The target was an ester cyclase from Oceanospirillaceae.

Target sequence: MDNKRLVRHFIDLTWNQGRHSIARSLLRRDFTYHASMIDEPMDFDGMVALINTIKAAMDDFSVSVEEILAEGDRVVTQSTFTGTLVRPLLGFEPSDRLLSLSAVTFWSIARGQIVDGQSQLDTAELARHIQRSSVRFTA

Starting minibinder sequence: MSLRELKRRVRELERRAVAAIRANDEDTFWEAHKQARQLVIEAAEEGGIPLRELLRVKRVVDAMYNAMQQIQFGTGEDPFAELREAAREAFGQ

Backbone model:
């Protein structure tokens, strides 16, 4: 299987579809995921909990892969997360805006299975969203 | 950009994406999808389009992604079902 297609499929099954049982079949048993704002790597159950927490606070949530490159057993994705925030999340307040946030993730593949993902968020975008939320915090 | 112009440009990209799927031209599909997504994000940042209408167009773009995933990994039932419904709601007159 094409490693780029494998990674796109995993992202879609998890972030978009929530079909985590199927997504787990694409992973090596010792899979780890590291999000840049979280100090510890997590296993897939931890990643699912993170995804569920985020999606529970949002409507019309989706993840799209904007750029993808592969060389050997390495894949890099640039992804955009979009949605409308309807409950407080991570210091953000609900609004009538469509939010977007970009991330770059490095993936390792071995024998057709995803071994790990290491994600870096666009901190400038995140800082701007935090500042907008803080401006509305006066009550 | 106006809602009318956003719809026109996304509809053209949707048609290009569907044609790319039928031609087995994955690269053209992903480029069309990327451009459609960027238009929605740009429109959101500019403001001036009611959120409800913007989300209807966004759902078309998301359904384009879903259609390709159904083609590549689905059971082959009706990979365009979501896209047709989203397009009808966003462009369907």
């Amino acid at each position: 299987m094409d490693n780029k297609r494998l990674v796109r499929h995993f992202i879609d099954l998890t972030w978009n579809q929530g079909r985590h049982s199927i997504a787990r079949s694409l992973l090596r048993r010792d899979f780890t995921y590291h999000a840049s704002m979280i100090d510890e790597p997590m296993d897939f159950d931890g990643m699912v909990a993170l995804i569920n927490t985020i999606k529970a606070a949002m409507d019309d949530f989706s993840v799209s892969v904007e750029e993808i490159l592969a060389e050997g057993d390495r894949v890099v994705t640039q992804s955009t997360f979009t949605g409308t925030l309807v409950r407080p999340l991570l210091g953000f307040e609900p609004s009538d805006r469509l939010l977007s946030l970009s991330a770059v993730t490095f993936w390792s593949i071995a024998r057709g299975q995803i071994v790990d993902g290491q994600s870096q968020l666009d901190t400038a975008e995140l800082a701007r969203h935090i500042q907008r939320s803080s401006v509305r915090f006066t009550a | 950009m106006s809602l009318r112009e956003l719809k026109r440009r996304v509809r053209e990209l949707e048609r290009r994406a569907v044609a790319a799927i039928r031609a087995n031209d994955e690269d053209t599909f992903w480029e069309a999808h990327k451009q459609a997504r960027q238009l929605v994000i740009e429109a959101a940042e500019e403001g001036g389009i009611p959120l409800r209408e913007l989300l209807r167009v966004k759902r078309v773009v998301d359904a384009m992604y879903n259609a390709m995933q159904q083609i590549q990994f689905g059971t082959g039932e009706d990979p365009f079902a979501e896209l047709r419904e989203a397009a009808r709601e966003a462009f369907g007159q």

All structures and binding changes came from computational modelling of the interface, not from measurement.

## Step 1: Q69A

Q69A, in helix 3 of the starting design, gave a better predicted binder and became the template. Gln69 had rested against target Asp12, which alanine hardly reached. Binder Phe73 gained contact with target Arg8, while binder Tyr65 lost contact with Asp12 and binder Arg37 lost some hydrogen bonding. Glutamine may have suited this site poorly, but the contacts gave no clear reason for the gain.

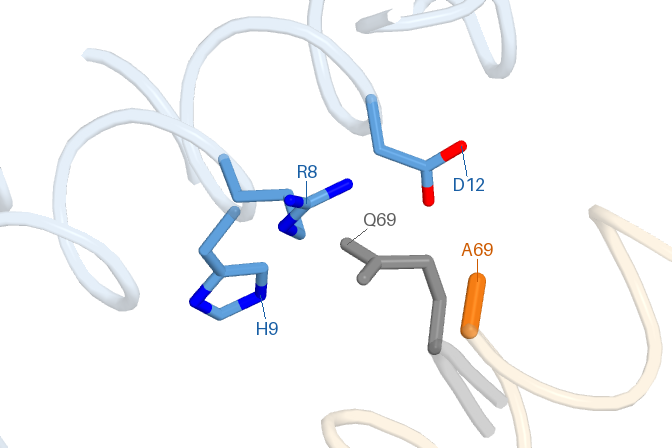
Q69A, with the old side chain in gray, the new one in orange, and target Arg8, His9 and Asp12 in blue. Dashes in these pictures mark polar contacts in a single prediction; only those that persist from model to model count as bonds in the text.

## Step 2: N24G/Y65K

The pair N24G/Y65K was predicted to be beneficial, and both substitutions were carried forward. In helix 3, Tyr65 had lain against target Ser64, whereas lysine formed a salt bridge with target Asp12. Binder Arg37 also recovered hydrogen bonds to target Ser62 and the Thr80 backbone. Loop position 24 made no lasting target contact as either residue, so the new charge pair was the likelier cause, although neither substitution was tested alone.

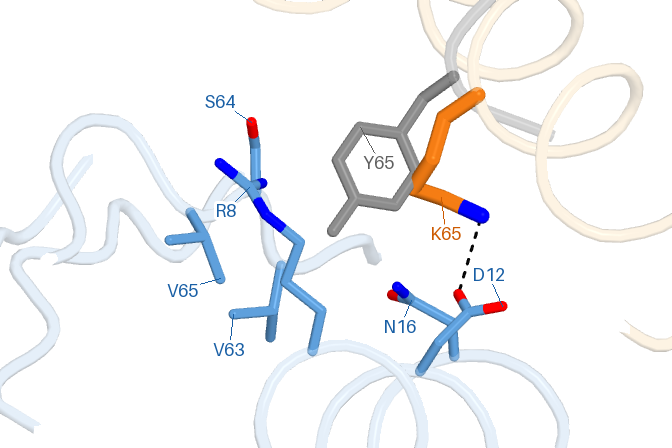
Y65K, shown with target residues including Arg8, Asp12, Asn16 and Ser64.

## Step 3: D62S

D62S, in helix 3, was computed to be unfavorable and was not kept. Binder Asp62 had hydrogen-bonded to Ser62 on a target strand, which the shorter serine only grazed. Binder Arg37 also lost hydrogen bonds to target Ser62, Thr80 and Thr82, although binder Lys58 regained its bond to Thr82. The reach of the carboxylate probably helped to organize this polar patch.

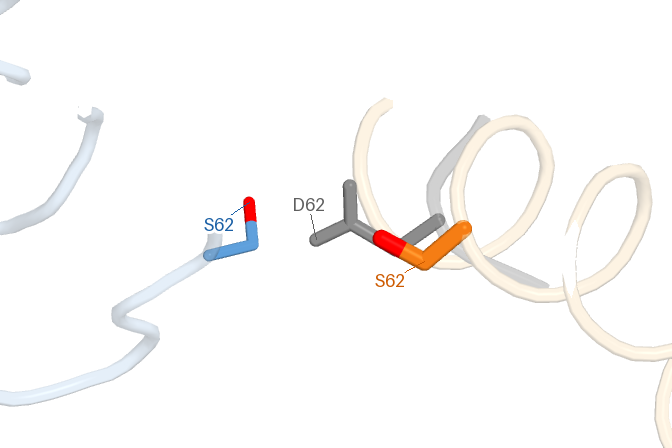
D62S beside target Ser62.

## Step 4: F73S

The F73S variant was a poorer predicted binder, so the template kept phenylalanine. From helix 3, the ring had covered target Met1, Arg5 and His9, whereas serine made no persistent contact. With no contact changes elsewhere, the loss of packing at the target's N-terminal end was the simplest explanation.

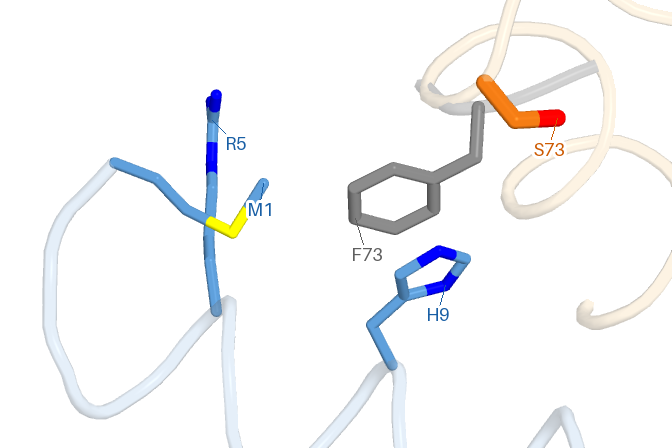
F73S with target Met1, Arg5 and His9.

## Step 5: A69M

A69M was predicted to be advantageous and joined the template. Where alanine had scarcely met target Asp12, methionine packed against both Arg8 and Asp12. Binder Lys34 and Arg37 also gained packing with target Glu66, while binder Lys58 lost packing with target Thr82. Since alanine had itself improved on glutamine, size alone was not the explanation; a flexible, nonpolar chain seemed to suit the aliphatic portions of these charged target residues.

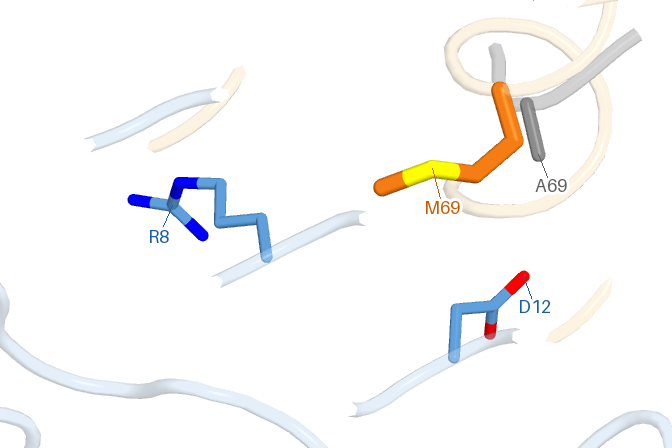
A69M next to target Arg8 and Asp12.

## Step 6: R59K

The conservative helix 3 substitution R59K was predicted to be neutral, and the template was unchanged. Arg59 had formed a salt bridge with target Asp60, while lysine found no stable partner. That bridge apparently contributed little, as is common for charge pairs that compete with water.

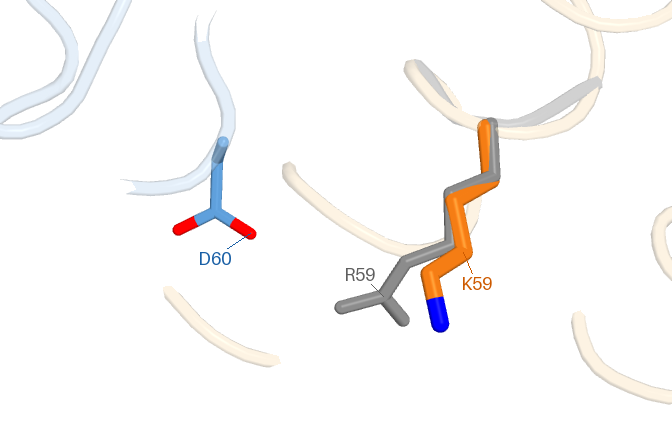
R59K near target Asp60.

## Step 7: R37E/K65E

R37E/K65E was predicted to be severely damaging and was discarded. In the template, Arg37 of helix 2 had hydrogen-bonded to target Ser62, Thr80 and Thr82 and paired with target Glu66, while Lys65 had paired with target Asp12. The variant could not be placed reliably on the target, so its contacts were unknown. Both substitutions put an acid where a base had faced a target acid, which suggested repulsion, but this step could not separate their effects.

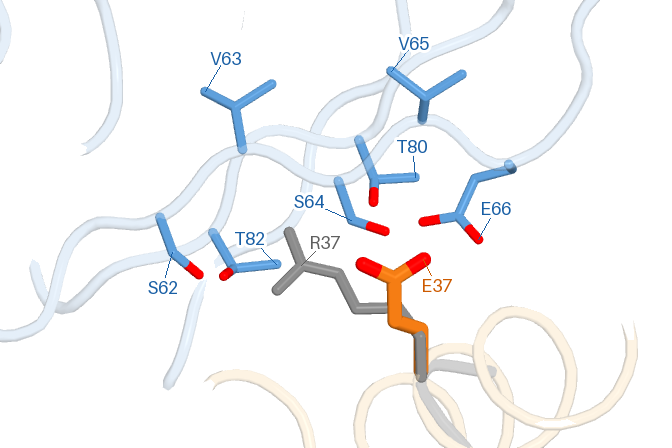
R37E, with the variant overlaid on the earlier design's pose, among target residues including Ser62, Glu66, Thr80 and Thr82.

## Step 8: R37K/Q72N

Predicted binding was essentially unchanged by R37K/Q72N, which was not adopted. Lys37 still lay against target Ser64, Glu66 and Thr82 and hydrogen-bonded to Thr82, but lacked arginine's salt bridge and its bonds to target Ser62 and Thr80. In helix 3, Asn72 packed against target Arg5, which glutamine had only brushed. Either arginine's fuller network was dispensable or the new contact offset its loss.

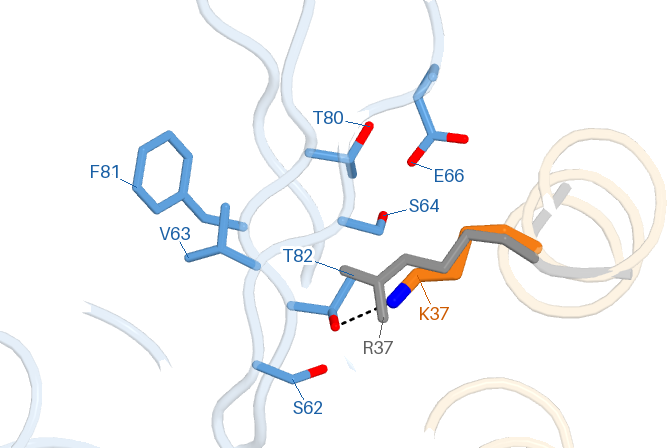
R37K with target residues including Ser62, Ser64, Glu66 and Thr82.

## Step 9: R37Y

R37Y was predicted to be tolerated without benefit, and arginine stayed. Tyrosine preserved hydrogen bonds to target Ser62 and Thr82 and lay across Ser64, Thr80 and Thr82. The salt bridge to target Glu66 disappeared, but binder Gln38 formed a hydrogen bond to that residue. A positive charge at position 37 therefore appeared unnecessary.

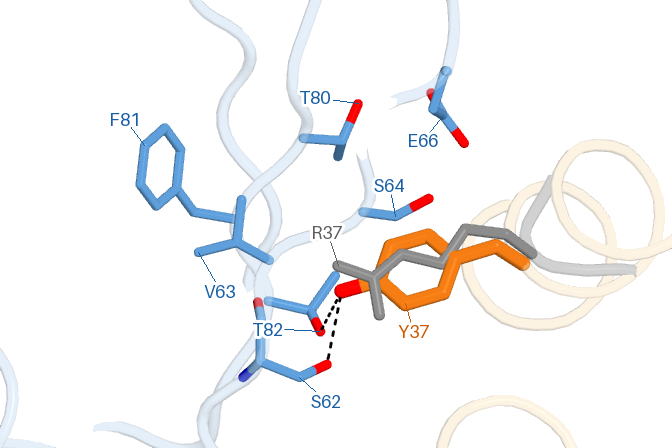
R37Y with target residues including Ser62, Ser64, Thr80 and Thr82.

## Step 10: H33N

In helix 2, H33N was computed to be neutral and was not retained. Histidine had made only glancing contact with target Ser64, and asparagine had no consistent partner. Among other shifts, binder Arg37 traded hydrogen bonding with target Ser62 for Ser64, and binder Gln72 settled against target Arg5. His33 seemed to add little to the interface.

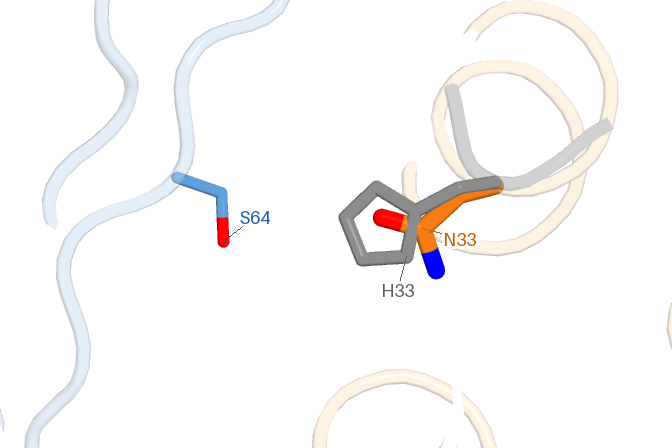
H33N beside target Ser64.

## Step 11: H33Y/E45K

Combining two helix 2 substitutions, H33Y/E45K, produced a poorer predicted binder, and the template stood. Tyr33 packed against target Ser64 more fully than histidine had. Lys45 removed the like-charge approach of Glu45 to target Glu125 but only skimmed target Arg97 and Ser100. Binder Arg37 shifted much as it had in the neutral step 10. The contacts did not readily explain the loss, although lysine may have exchanged one repulsion for another near Arg97.

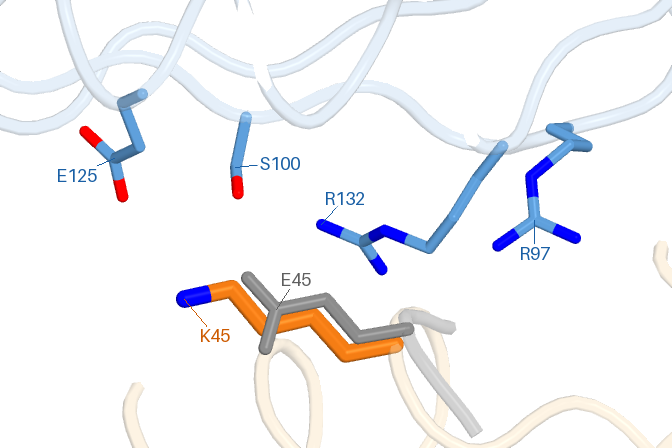
E45K with target Arg97, Ser100, Glu125 and Arg132.

## Step 12: R37F

R37F was neither a better nor a poorer predicted binder and was left out. Phenylalanine covered target Ser64, Glu66, Thr80 and Thr82 with none of arginine's polar bonds. Binder Gln38 again hydrogen-bonded to Glu66, while binder Ile41 lost contact with Thr80 and Thr82. Packing across the strands, perhaps helped by Gln38, seemed able to replace the polar network.

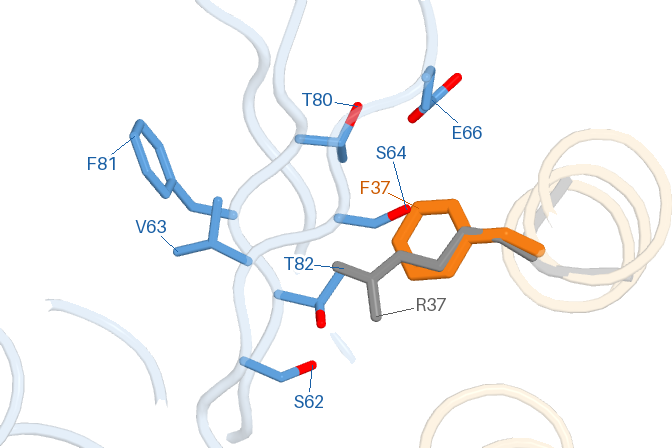
R37F with target residues including Ser64, Glu66, Thr80 and Thr82.

## Step 13: L55F/K65E

The helix 3 pair L55F/K65E was predicted to be strongly deleterious and was rejected. Leu55 had rested on target Asp60 and Lys65 had bridged to target Asp12, but no dependable bound arrangement emerged for the variant. K65E was shared with the large loss in step 7, which pointed to repulsion from Asp12, although a penalty from the bulkier Phe55 could not be excluded.

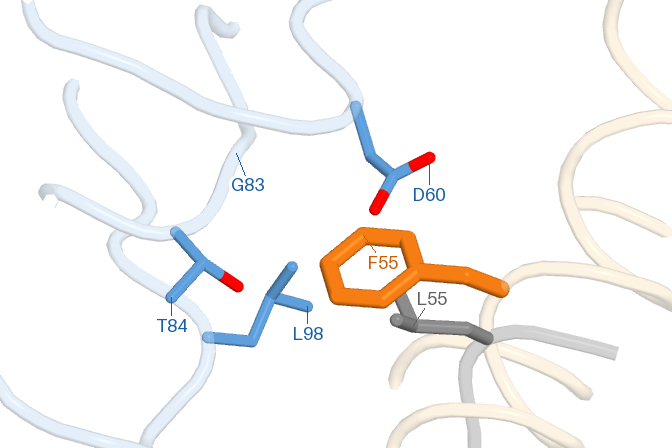
L55F with target Asp60, Gly83, Thr84 and Leu98.

## Step 14: K34N/A44W

K34N/A44W, in helix 2, was computed to be highly unfavorable and was dropped. Asn34 exchanged lysine's salt bridge with target Glu67 for a hydrogen bond to the backbone of target Glu66. Trp44 contacted target Leu98, as alanine had, and binder Arg37 lost hydrogen bonds to target Ser62 and Thr80. The missing charge pair, crowding by a large ring where a methyl group had sufficed, or both could have been responsible.

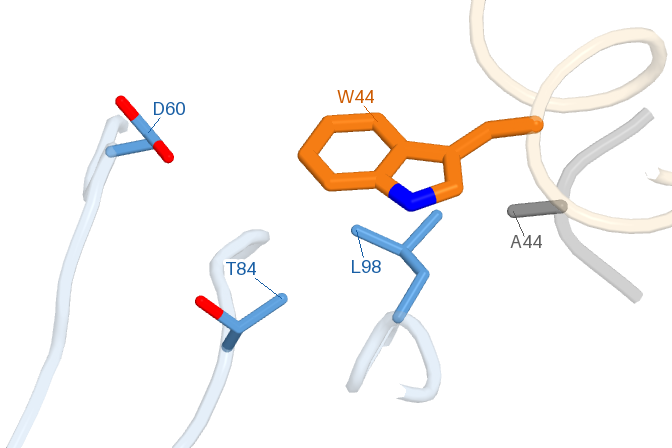
A44W with target Asp60, Thr84 and Leu98.

## Step 15: R37E/D62E

R37E/D62E was predicted to be tolerated, with no gain, and did not replace the template. Of arginine's contacts, Glu37 kept only the packing against target Ser64. Binder Glu62 preserved the hydrogen bond to target Ser62 and added packing there, consistent with a preference for a carboxylate over the serine of step 3. Unless Glu62 was compensating, an acid at position 37 cost little, which further implicated K65E in step 7.

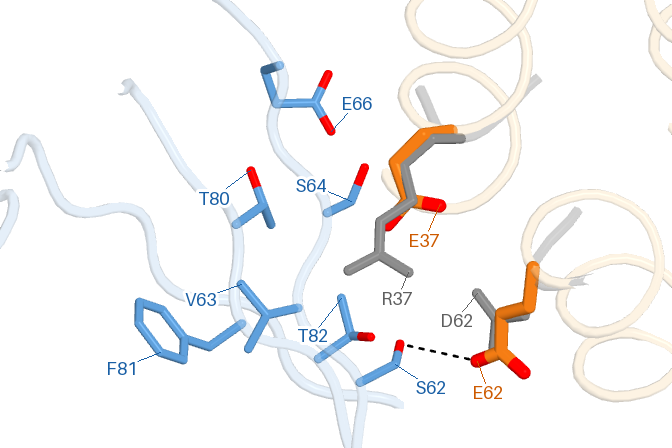
R37E/D62E with target residues including Ser62, Ser64, Glu66 and Thr82.

## Step 16: E26I/R37M

The computed effect of E26I/R37M, both in helix 2, was neutral, and neither substitution was kept. Ile26 gave up glutamate's salt bridge with target Arg5 and found no replacement, while Met37 contacted only target Ser64. Neither that bridge nor the arginine network appeared essential.

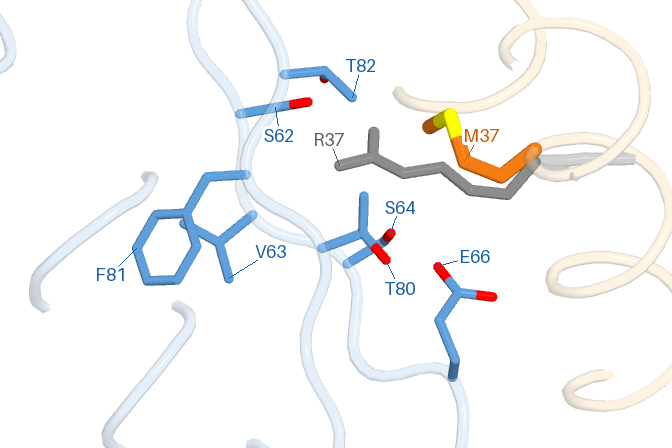
R37M with target residues including Ser62, Ser64, Glu66 and Thr80.

## Final design and target preferences

The best design was the template from step 5, carrying N24G/Y65K/Q69M. It was a far better predicted binder than the starting design, and its interface was modelled with confidence.

Final sequence: MSLRELKRRVRELERRAVAAIRAGDEDTFWEAHKQARQLVIEAAEEGGIPLRELLRVKRVVDAMKNAMMQIQFGTGEDPFAELREAAREAFGQ

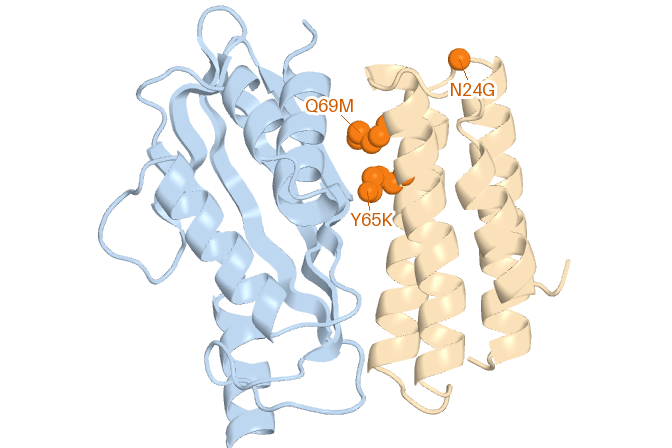
The final complex, with the target in pale blue, the binder in pale orange, and side chains that differ from the start as orange spheres.

The predictions favored a binder whose helix 3 complemented the target's N-terminal helix: lysine at position 65 opposite target Asp12, a flexible nonpolar residue such as methionine at 69 against target Arg8 and Asp12, and a large residue such as phenylalanine at 73 over target Arg5 and His9. On the strands, they favored a carboxylate at binder position 62 to hydrogen-bond with target Ser62. Binder Ile41, Leu51, Leu54 and Lys58 also contacted the strands and adjoining loops but were never varied.

Binder position 37, despite its extensive contacts, accepted basic, aromatic, aliphatic and acidic side chains, some alongside a second substitution, and every tolerated residue still packed against target Ser64. The salt bridges from binder Glu26 and Arg59 appeared optional.

The predictions disfavored serine at binder positions 62 and 73 and, on evidence from paired substitutions only, an acid at 65. They also disfavored H33Y/E45K and, more strongly, K34N/A44W, which argued for keeping a lysine at 34 to pair with target Glu67 and a small side chain at 44 against target Leu98.